Biochemist: Which surface of the target, a phosphoesterase, does this minibinder cover?

The target sequence is: MKIGIISDTHDHMDNIRKALAVFKKHNVKKIIHAGDFVSPFTWRVFKEFEGEIYGVFGNNDGDRVLLKKMYGERIQPQIREFEIESKKFALMHEPQMLEALTLSGKFDIIVYGHMHEIDIRKLNNTLIINPGEACGWLYGKATAVILDLESLKPEVVSL

The starting binder is: MPKEFTEEQEDEFFKLYQEYSRMNIHKDPIDLEDVIAYVAEKMGLPEYSISRFVYYEFFYYFQ

In silico complex, binder last:
Amino acid sequence: MKIGIISDTHDHMDNIRKALAVFKKHNVKKIIHAGDFVSPFTWRVFKEFEGEIYGVFGNNDGDRVLLKKMYGERIQPQIREFEIESKKFALMHEPQMLEALTLSGKFDIIVYGHMHEIDIRKLNNTLIINPGEACGWLYGKATAVILDLESLKPEVVSL
Amino acid sequence: MPKEFTEEQEDEFFKLYQEYSRMNIHKDPIDLEDVIAYVAEKMGLPEYSISRFVYYEFFYYFQ
């Protein structure tokens, strides 16, 4: 099973559409969004995704009540824990707890955002992923990640 | 209830919204109140006109 990982979309509707098209091509049915959606209007695009969305609020997400109304259970406060295919995930936006959660040994995969930079590392049997910024506006490199849950091999996709 | 914006005005609203988000990527947090003020200035429209469009978009989805 392949999953999609995206973060820091910052209302870049075209890049959200590009990411969803790439995810569809790879038969992705589950995506993780590590925060900073920003506008509730982004649901107009994300609602087209035929699958499950695991999201958290980021620091830029100011309309949390409206975001919650549009996204429902798909978006939650950080830190969010869940399982996909027997893999244990921790999902956050800001990485303040990243080191502690990694050292806990509780999680197979930790996903975070906020920094707008790609970070893919394996430490103590935990795979750490920041998919970079989907918007591409802070560092000029718009990305998302496709993760194969069987091999735990991530693929960085340019948007 | 009918939309107050033409298709062209709606496209301009979303273009300006995206522009505001890009310009304020470091700001904590961004909300609709800020965006409404920015869009109103750029389009030369009253804030009330922008607020009505925003309210229409969310009112429909919450009925």

Structural biologist: It covers a largely hydrophobic patch formed by the target's P40, F41, L66 and M70, with R44 at its edge, and neighboring loops carrying D11, N60, G62 and W137. The binder's first and third helices meet around F41, while the loop after its first helix hydrogen-bonds to the target's backbone. All structures and outcomes here are computed predictions, with no laboratory measurement behind them. Each design is compared with the best so far, the parent sequence.

Biochemist: The binder's loop residue I30 rests against the target's V38 and N60. Does I30→V impair binding?

Structural biologist: No, predicted binding is left about intact. Valine no longer packs against N60 but retains the backbone hydrogen bonds to the target's N60 and G62, which probably matter more. The parent sequence stays.

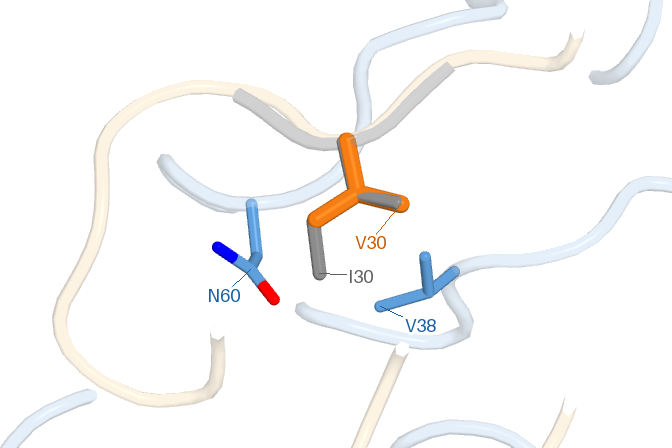
I30→V beside the target's V38 and N60, with the old side chain gray, the new one orange and target residues blue. In every panel, a dashed line is a polar contact in that particular model; the text goes by what most predictions agree on, which may be fewer bonds.

Biochemist: The binder's Q18, H26 and L32 touch the target's W137, L138 and D63, respectively, and its F62 touches K69 and M70. Q18→R/H26→F/L32→R/F62→I: keep or toss?

Structural biologist: Toss; predicted binding worsens greatly. The binder cannot be placed reliably, so there are no contacts to single out a culprit.

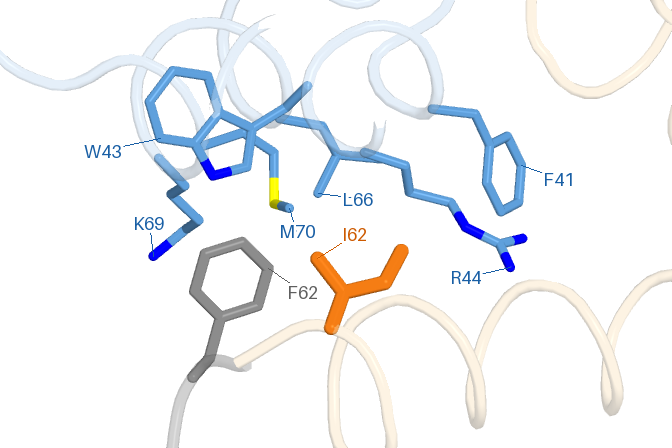
F62→I, overlaid on the parent's pose, near the target's L66, K69 and M70.

Biochemist: In the binder's first helix, Q18 lies against the target's W137. Does Q18→E make a better or a worse binder?

Structural biologist: Neither; it is predicted to stay comparable. Glutamate, similar in shape, still meets W137, although the binder's E57 loses its salt bridge to the target's R44. The mutation is not adopted.

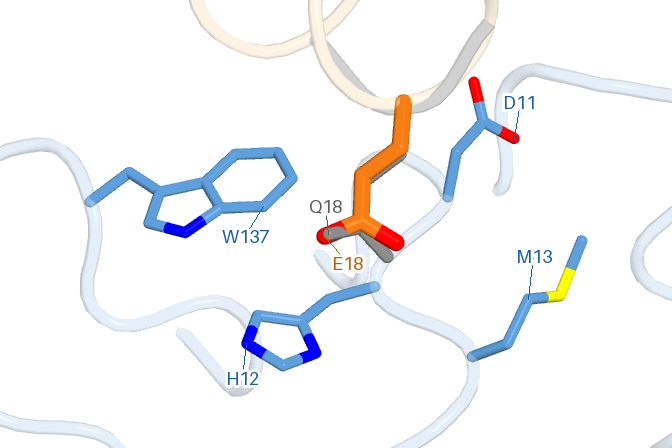
Q18→E near the target's H12, M13 and W137.

Biochemist: The binder's F14 contacts the target's F41 and R44, N24 grazes N60, D28 meets N59, and F53 has no stable partner. Describe the change in predicted affinity from F14→W/N24→L/D28→N/F53→K.

Structural biologist: Predicted affinity falls sharply. No trustworthy arrangement of the complex emerges, and the effects of the mutations cannot be separated.

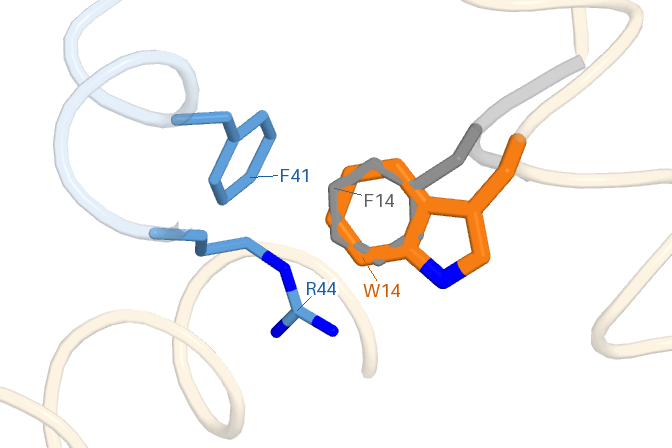
F14→W beside the target's F41 and R44.

Biochemist: The binder's Q18 and R22 both touch the target's W137, while F14 and F62 cover the hydrophobic patch. What does F14→V/Q18→H/R22→F/F62→L do to binding?

Structural biologist: It greatly weakens modelled binding, leaving the binder's placement uncertain. Shrinking two aromatic residues may contribute, but so may the changes facing W137.

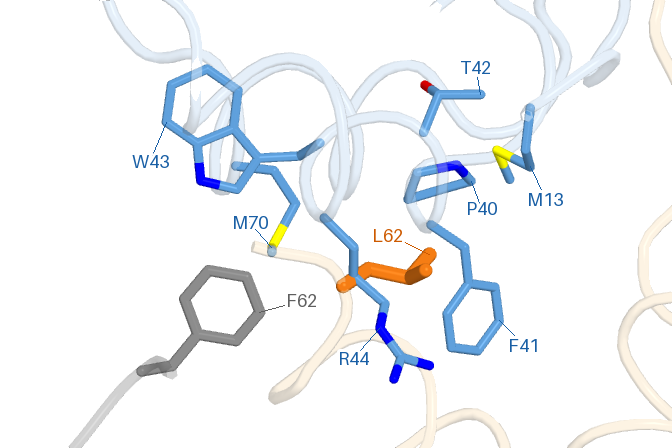
F62→L, overlaid on the parent's pose, with the target's P40, F41 and M70.

Biochemist: The binder's loop residue D31 sits against the target's G62, and Q18, I30 and F62 touch W137, V38 and M70, among others. Sort Q18→E/I30→V/D31→T/F62→S into stronger binder, weaker binder or no change.

Structural biologist: Stronger binder, by prediction, and it becomes the parent sequence. E18, V30 and T31 retain their partners, S62 only brushes M70, and the binder's F59 now reaches the target's L66. The first two mutations are neutral individually, which hints at the others. Perhaps T31 relieves repulsion near the target's D63, but no design isolates that.

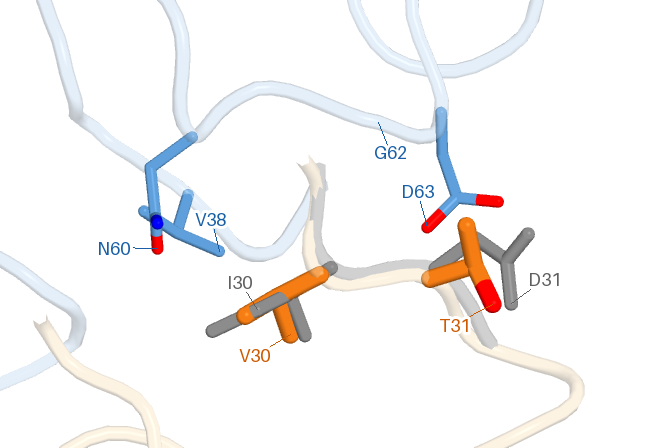
I30→V/D31→T beside the target's V38, N60, G62 and D63.

Biochemist: F58, in the binder's third helix, contacts the target's P40, F41, L66 and M70. Does F58→L impair binding?

Structural biologist: No, computed binding is essentially unchanged. Leucine reaches the same residues, suggesting that a sizeable hydrophobic side chain suffices without a ring. The parent sequence retains F58.

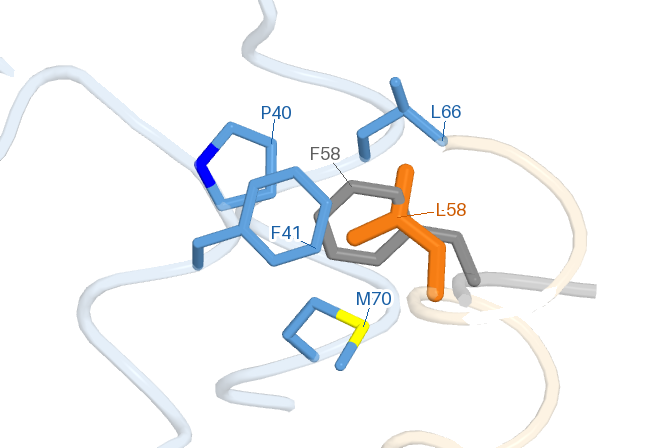
F58→L among the target's P40, F41, L66 and M70.

Biochemist: F14, in the binder's first helix, leans on the target's F41 and R44. F14→W alone: keep or toss?

Structural biologist: Toss; predicted binding worsens. Tryptophan touches both residues, but contacts elsewhere disappear, including the binder's F13 against F41. The larger ring may nudge the helix out of position.

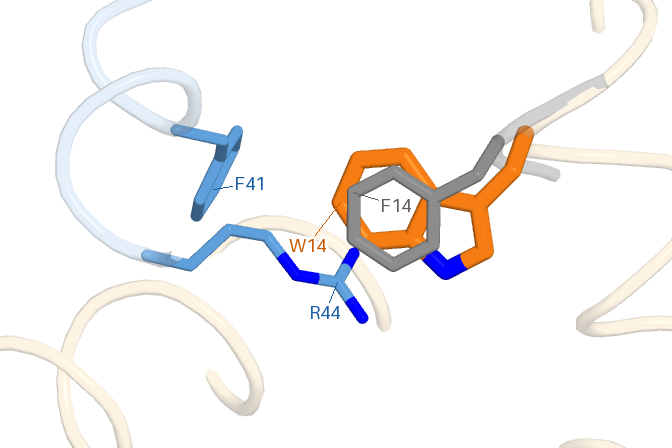
F14→W with the target's F41 and R44.

Biochemist: Its neighbor F13 also rests on the target's F41. Is the binder better or worse with F13→L?

Structural biologist: Much worse, according to the prediction. Leucine makes no lasting contact with the target. This position probably needs phenylalanine's reach and flat face to engage F41.

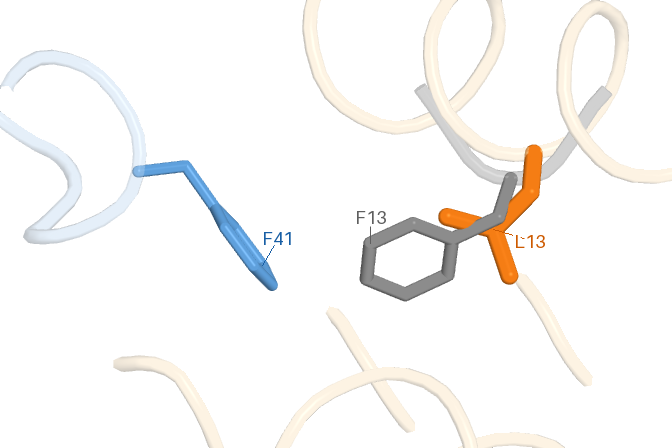
F13→L beside the target's F41.

Biochemist: The binder's S21 hydrogen-bonds to the target's D11, R22 meets W137, D28 meets N59, and E57 touches F41 and pairs with R44. How does predicted affinity change with S21→F/R22→Q/D28→T/E57→L?

Structural biologist: It drops steeply. F21 spreads across the target's D11, V38 and S39, and T28 bonds to the backbone of N59, but the serine's hydrogen bond and the glutamate's salt bridge are gone. The new contacts may not repay those losses, though no single mutation can be blamed.

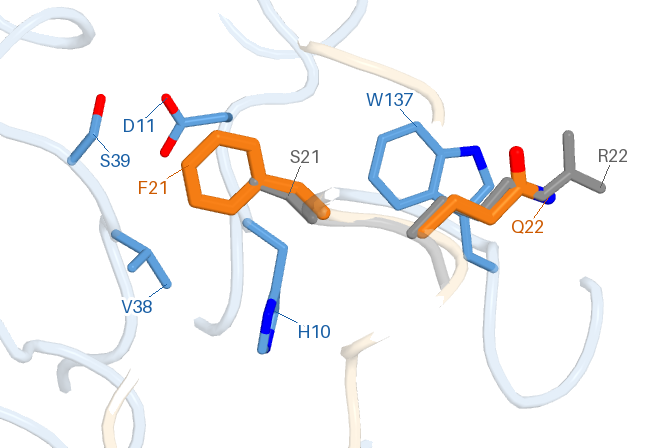
S21→F/R22→Q near the target's D11, V38, S39 and W137.

Biochemist: In the binder's loop, I25 touches the target's H10, H116 and L138, while V30 and T31 lie along the stretch from N60 to G62. With F14 on the target's F41 changing too, what does F14→I/I25→Q/V30→N/T31→N do?

Structural biologist: It severely weakens predicted binding, and no dependable pose results. Making two hydrophobic loop residues polar is a plausible cause, but an unconfirmed one.

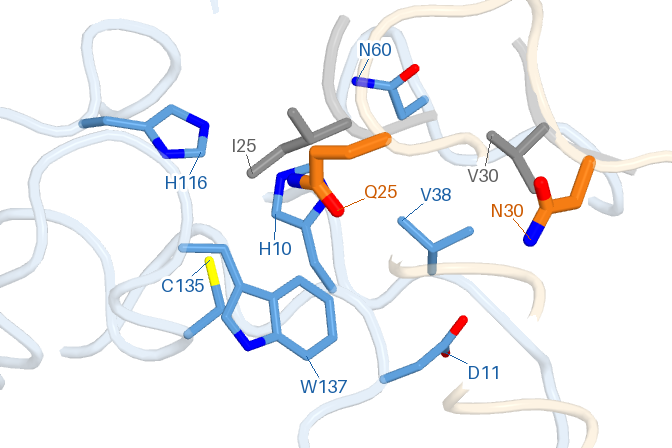
I25→Q/V30→N near the target's H10, V38, N60 and H116.

Biochemist: The binder's I25, D28 and E57 have the partners just described, and its terminal Q63 grazes the target's K69. Where does I25→T/D28→T/E57→K/Q63→K belong: stronger, weaker or unchanged?

Structural biologist: Far weaker, as modelled. T25 retains the target's H10 but loses H116 and L138, and K57 replaces the salt bridge with a like charge near the target's R44. Lost packing and repulsion could both contribute.

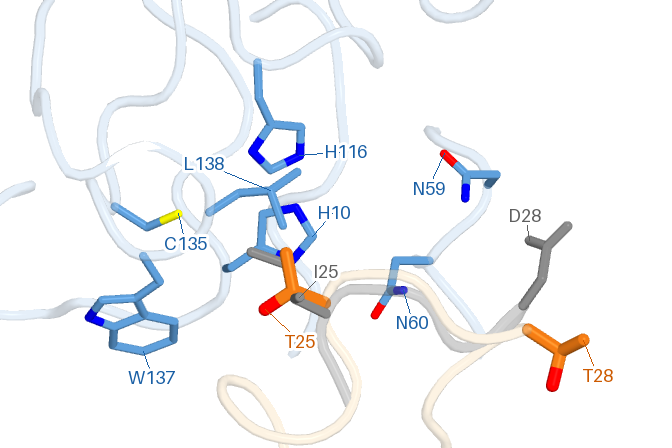
I25→T/D28→T near the target's H10, N59, H116 and L138.

Biochemist: The binder's E18 lies against the target's W137. Does E18→H impair binding?

Structural biologist: Yes, predicted binding is impaired. Histidine still touches W137. The binder's V30 stops packing against the target's N60, but that also happens harmlessly with I30→V alone, so the contacts leave this result unexplained.

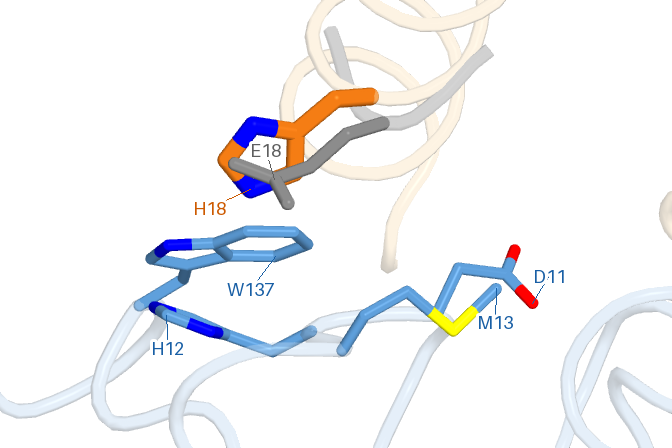
E18→H near the target's H12, M13 and W137.

Biochemist: The binder's E10 forms a salt bridge with the target's R44, F13 meets F41, D28 meets N59, and Q63 skims K69. E10→Q/F13→S/D28→S/Q63→R: keep or toss?

Structural biologist: Toss; binding is expected to be much worse. Q10 and S13 both disengage, although S28 gains a hydrogen bond to the backbone of N59. Given the result for F13→L, losing that ring is a likely contributor.

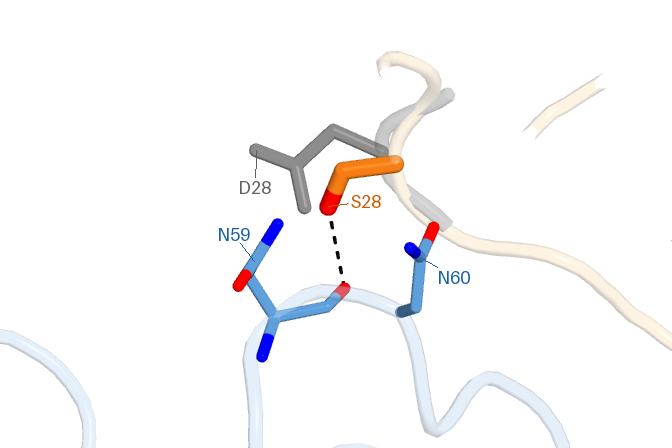
D28→S beside the target's N59 and N60.

Biochemist: R22, late in the binder's first helix, rests on the target's W137. Does R22→F give a better or a worse binder?

Structural biologist: A worse one, by prediction. Phenylalanine still contacts W137, while the binder's V30 loses its packing on the target's N60. Arginine's positive charge may suit the tryptophan ring better than another aromatic does.

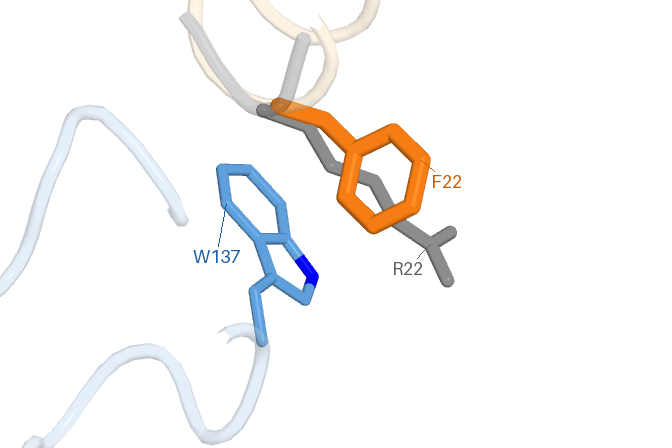
R22→F beside the target's W137.

Biochemist: The binder's F13 and F58 sit on the hydrophobic patch, R22 meets the target's W137, and S62 brushes M70. Describe the effect of F13→E/R22→Q/F58→V/S62→L on predicted affinity.

Structural biologist: It falls a long way. Q22 retains W137 and L62 settles against M70, but E13 loses the target's F41, and V58 reaches only F41. Poorer coverage of the patch probably contributes.

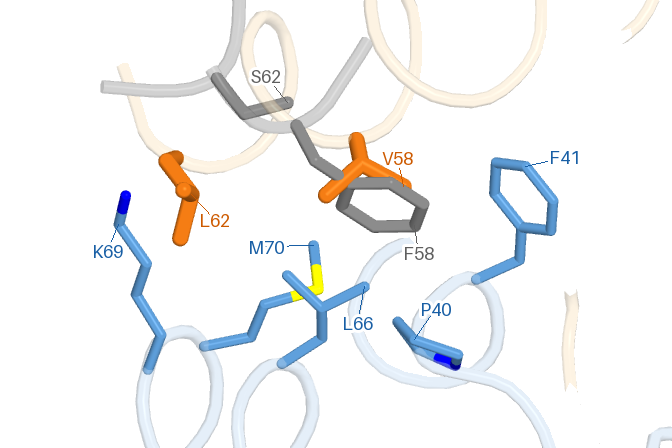
F58→V/S62→L near the target's P40, F41, L66 and M70.

Biochemist: Y17, in the binder's first helix, hydrogen-bonds to the target's S39 and lies against S39 and F41. What does Y17→L do to binding?

Structural biologist: It greatly strengthens predicted binding, and this design becomes the parent sequence. Leucine gives up S39 and contacts the target's D11 and F41, and the binder's L32 now reaches F41 too. The smaller side chain may let the binder close more snugly around that ring.

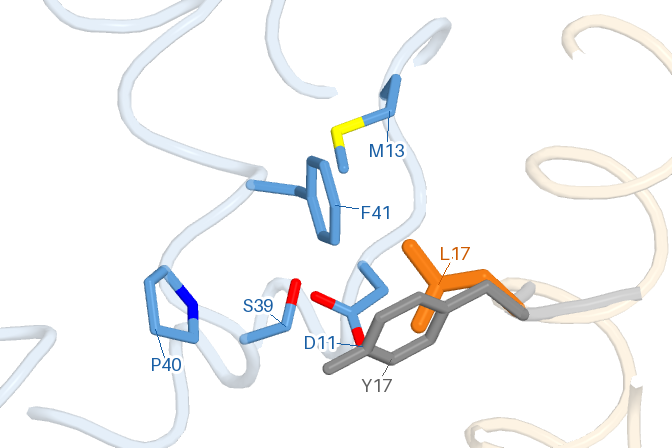
Y17→L among the target's D11, S39 and F41.

Biochemist: E7, early in the binder's first helix, has no consistent contact with the target. Is E7→D stronger, weaker or no change?

Structural biologist: No change is predicted. Aspartate keeps the charge and likewise stays off the interface, which probably explains it. The parent sequence retains E7.

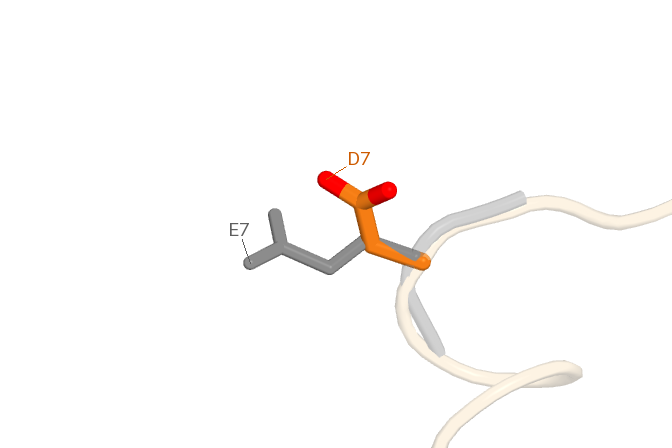
E7→D, with no target residue close enough to be drawn.

Biochemist: Which design is best overall?

Structural biologist: The one carrying Y17→L/Q18→E/I30→V/D31→T/F62→S. Its interface is confidently modelled, and it is predicted to bind far better than the starting binder.

Its sequence is: MPKEFTEEQEDEFFKLLEEYSRMNIHKDPVTLEDVIAYVAEKMGLPEYSISRFVYYEFFYYSQ

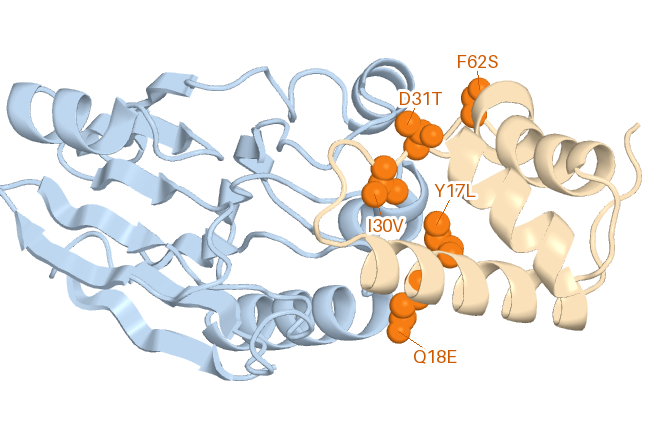
The whole final complex, with the target pale blue, the binder pale orange and side chains that differ from the start as orange spheres.

Biochemist: What does this target want from a binder?

Structural biologist: The predictions favor a closely fitted hydrophobic collar around the target's F41. On the binder, that means phenylalanine at 13 and 14, leucine at 17, and phenylalanine or leucine at 58, supported by L32, F53 and V54. In the loop, they favor isoleucine or valine at 30, with backbone hydrogen bonds to the target's N60 and G62. Facing the target's W137, they favor arginine at binder position 22 and glutamate or glutamine at 18.

The best design also retains E10 and E57 paired with the target's R44, S21 bonded to its D11, and I25 against its H10, H116 and L138. The evidence for those, as for T31 and S62, comes only from combined mutations.

The predictions argue against shrinking the binder's F13, enlarging F14, or placing histidine at 18 or phenylalanine at 22. More tentatively, they argue against making I25 polar or removing the acidic partners of the target's R44.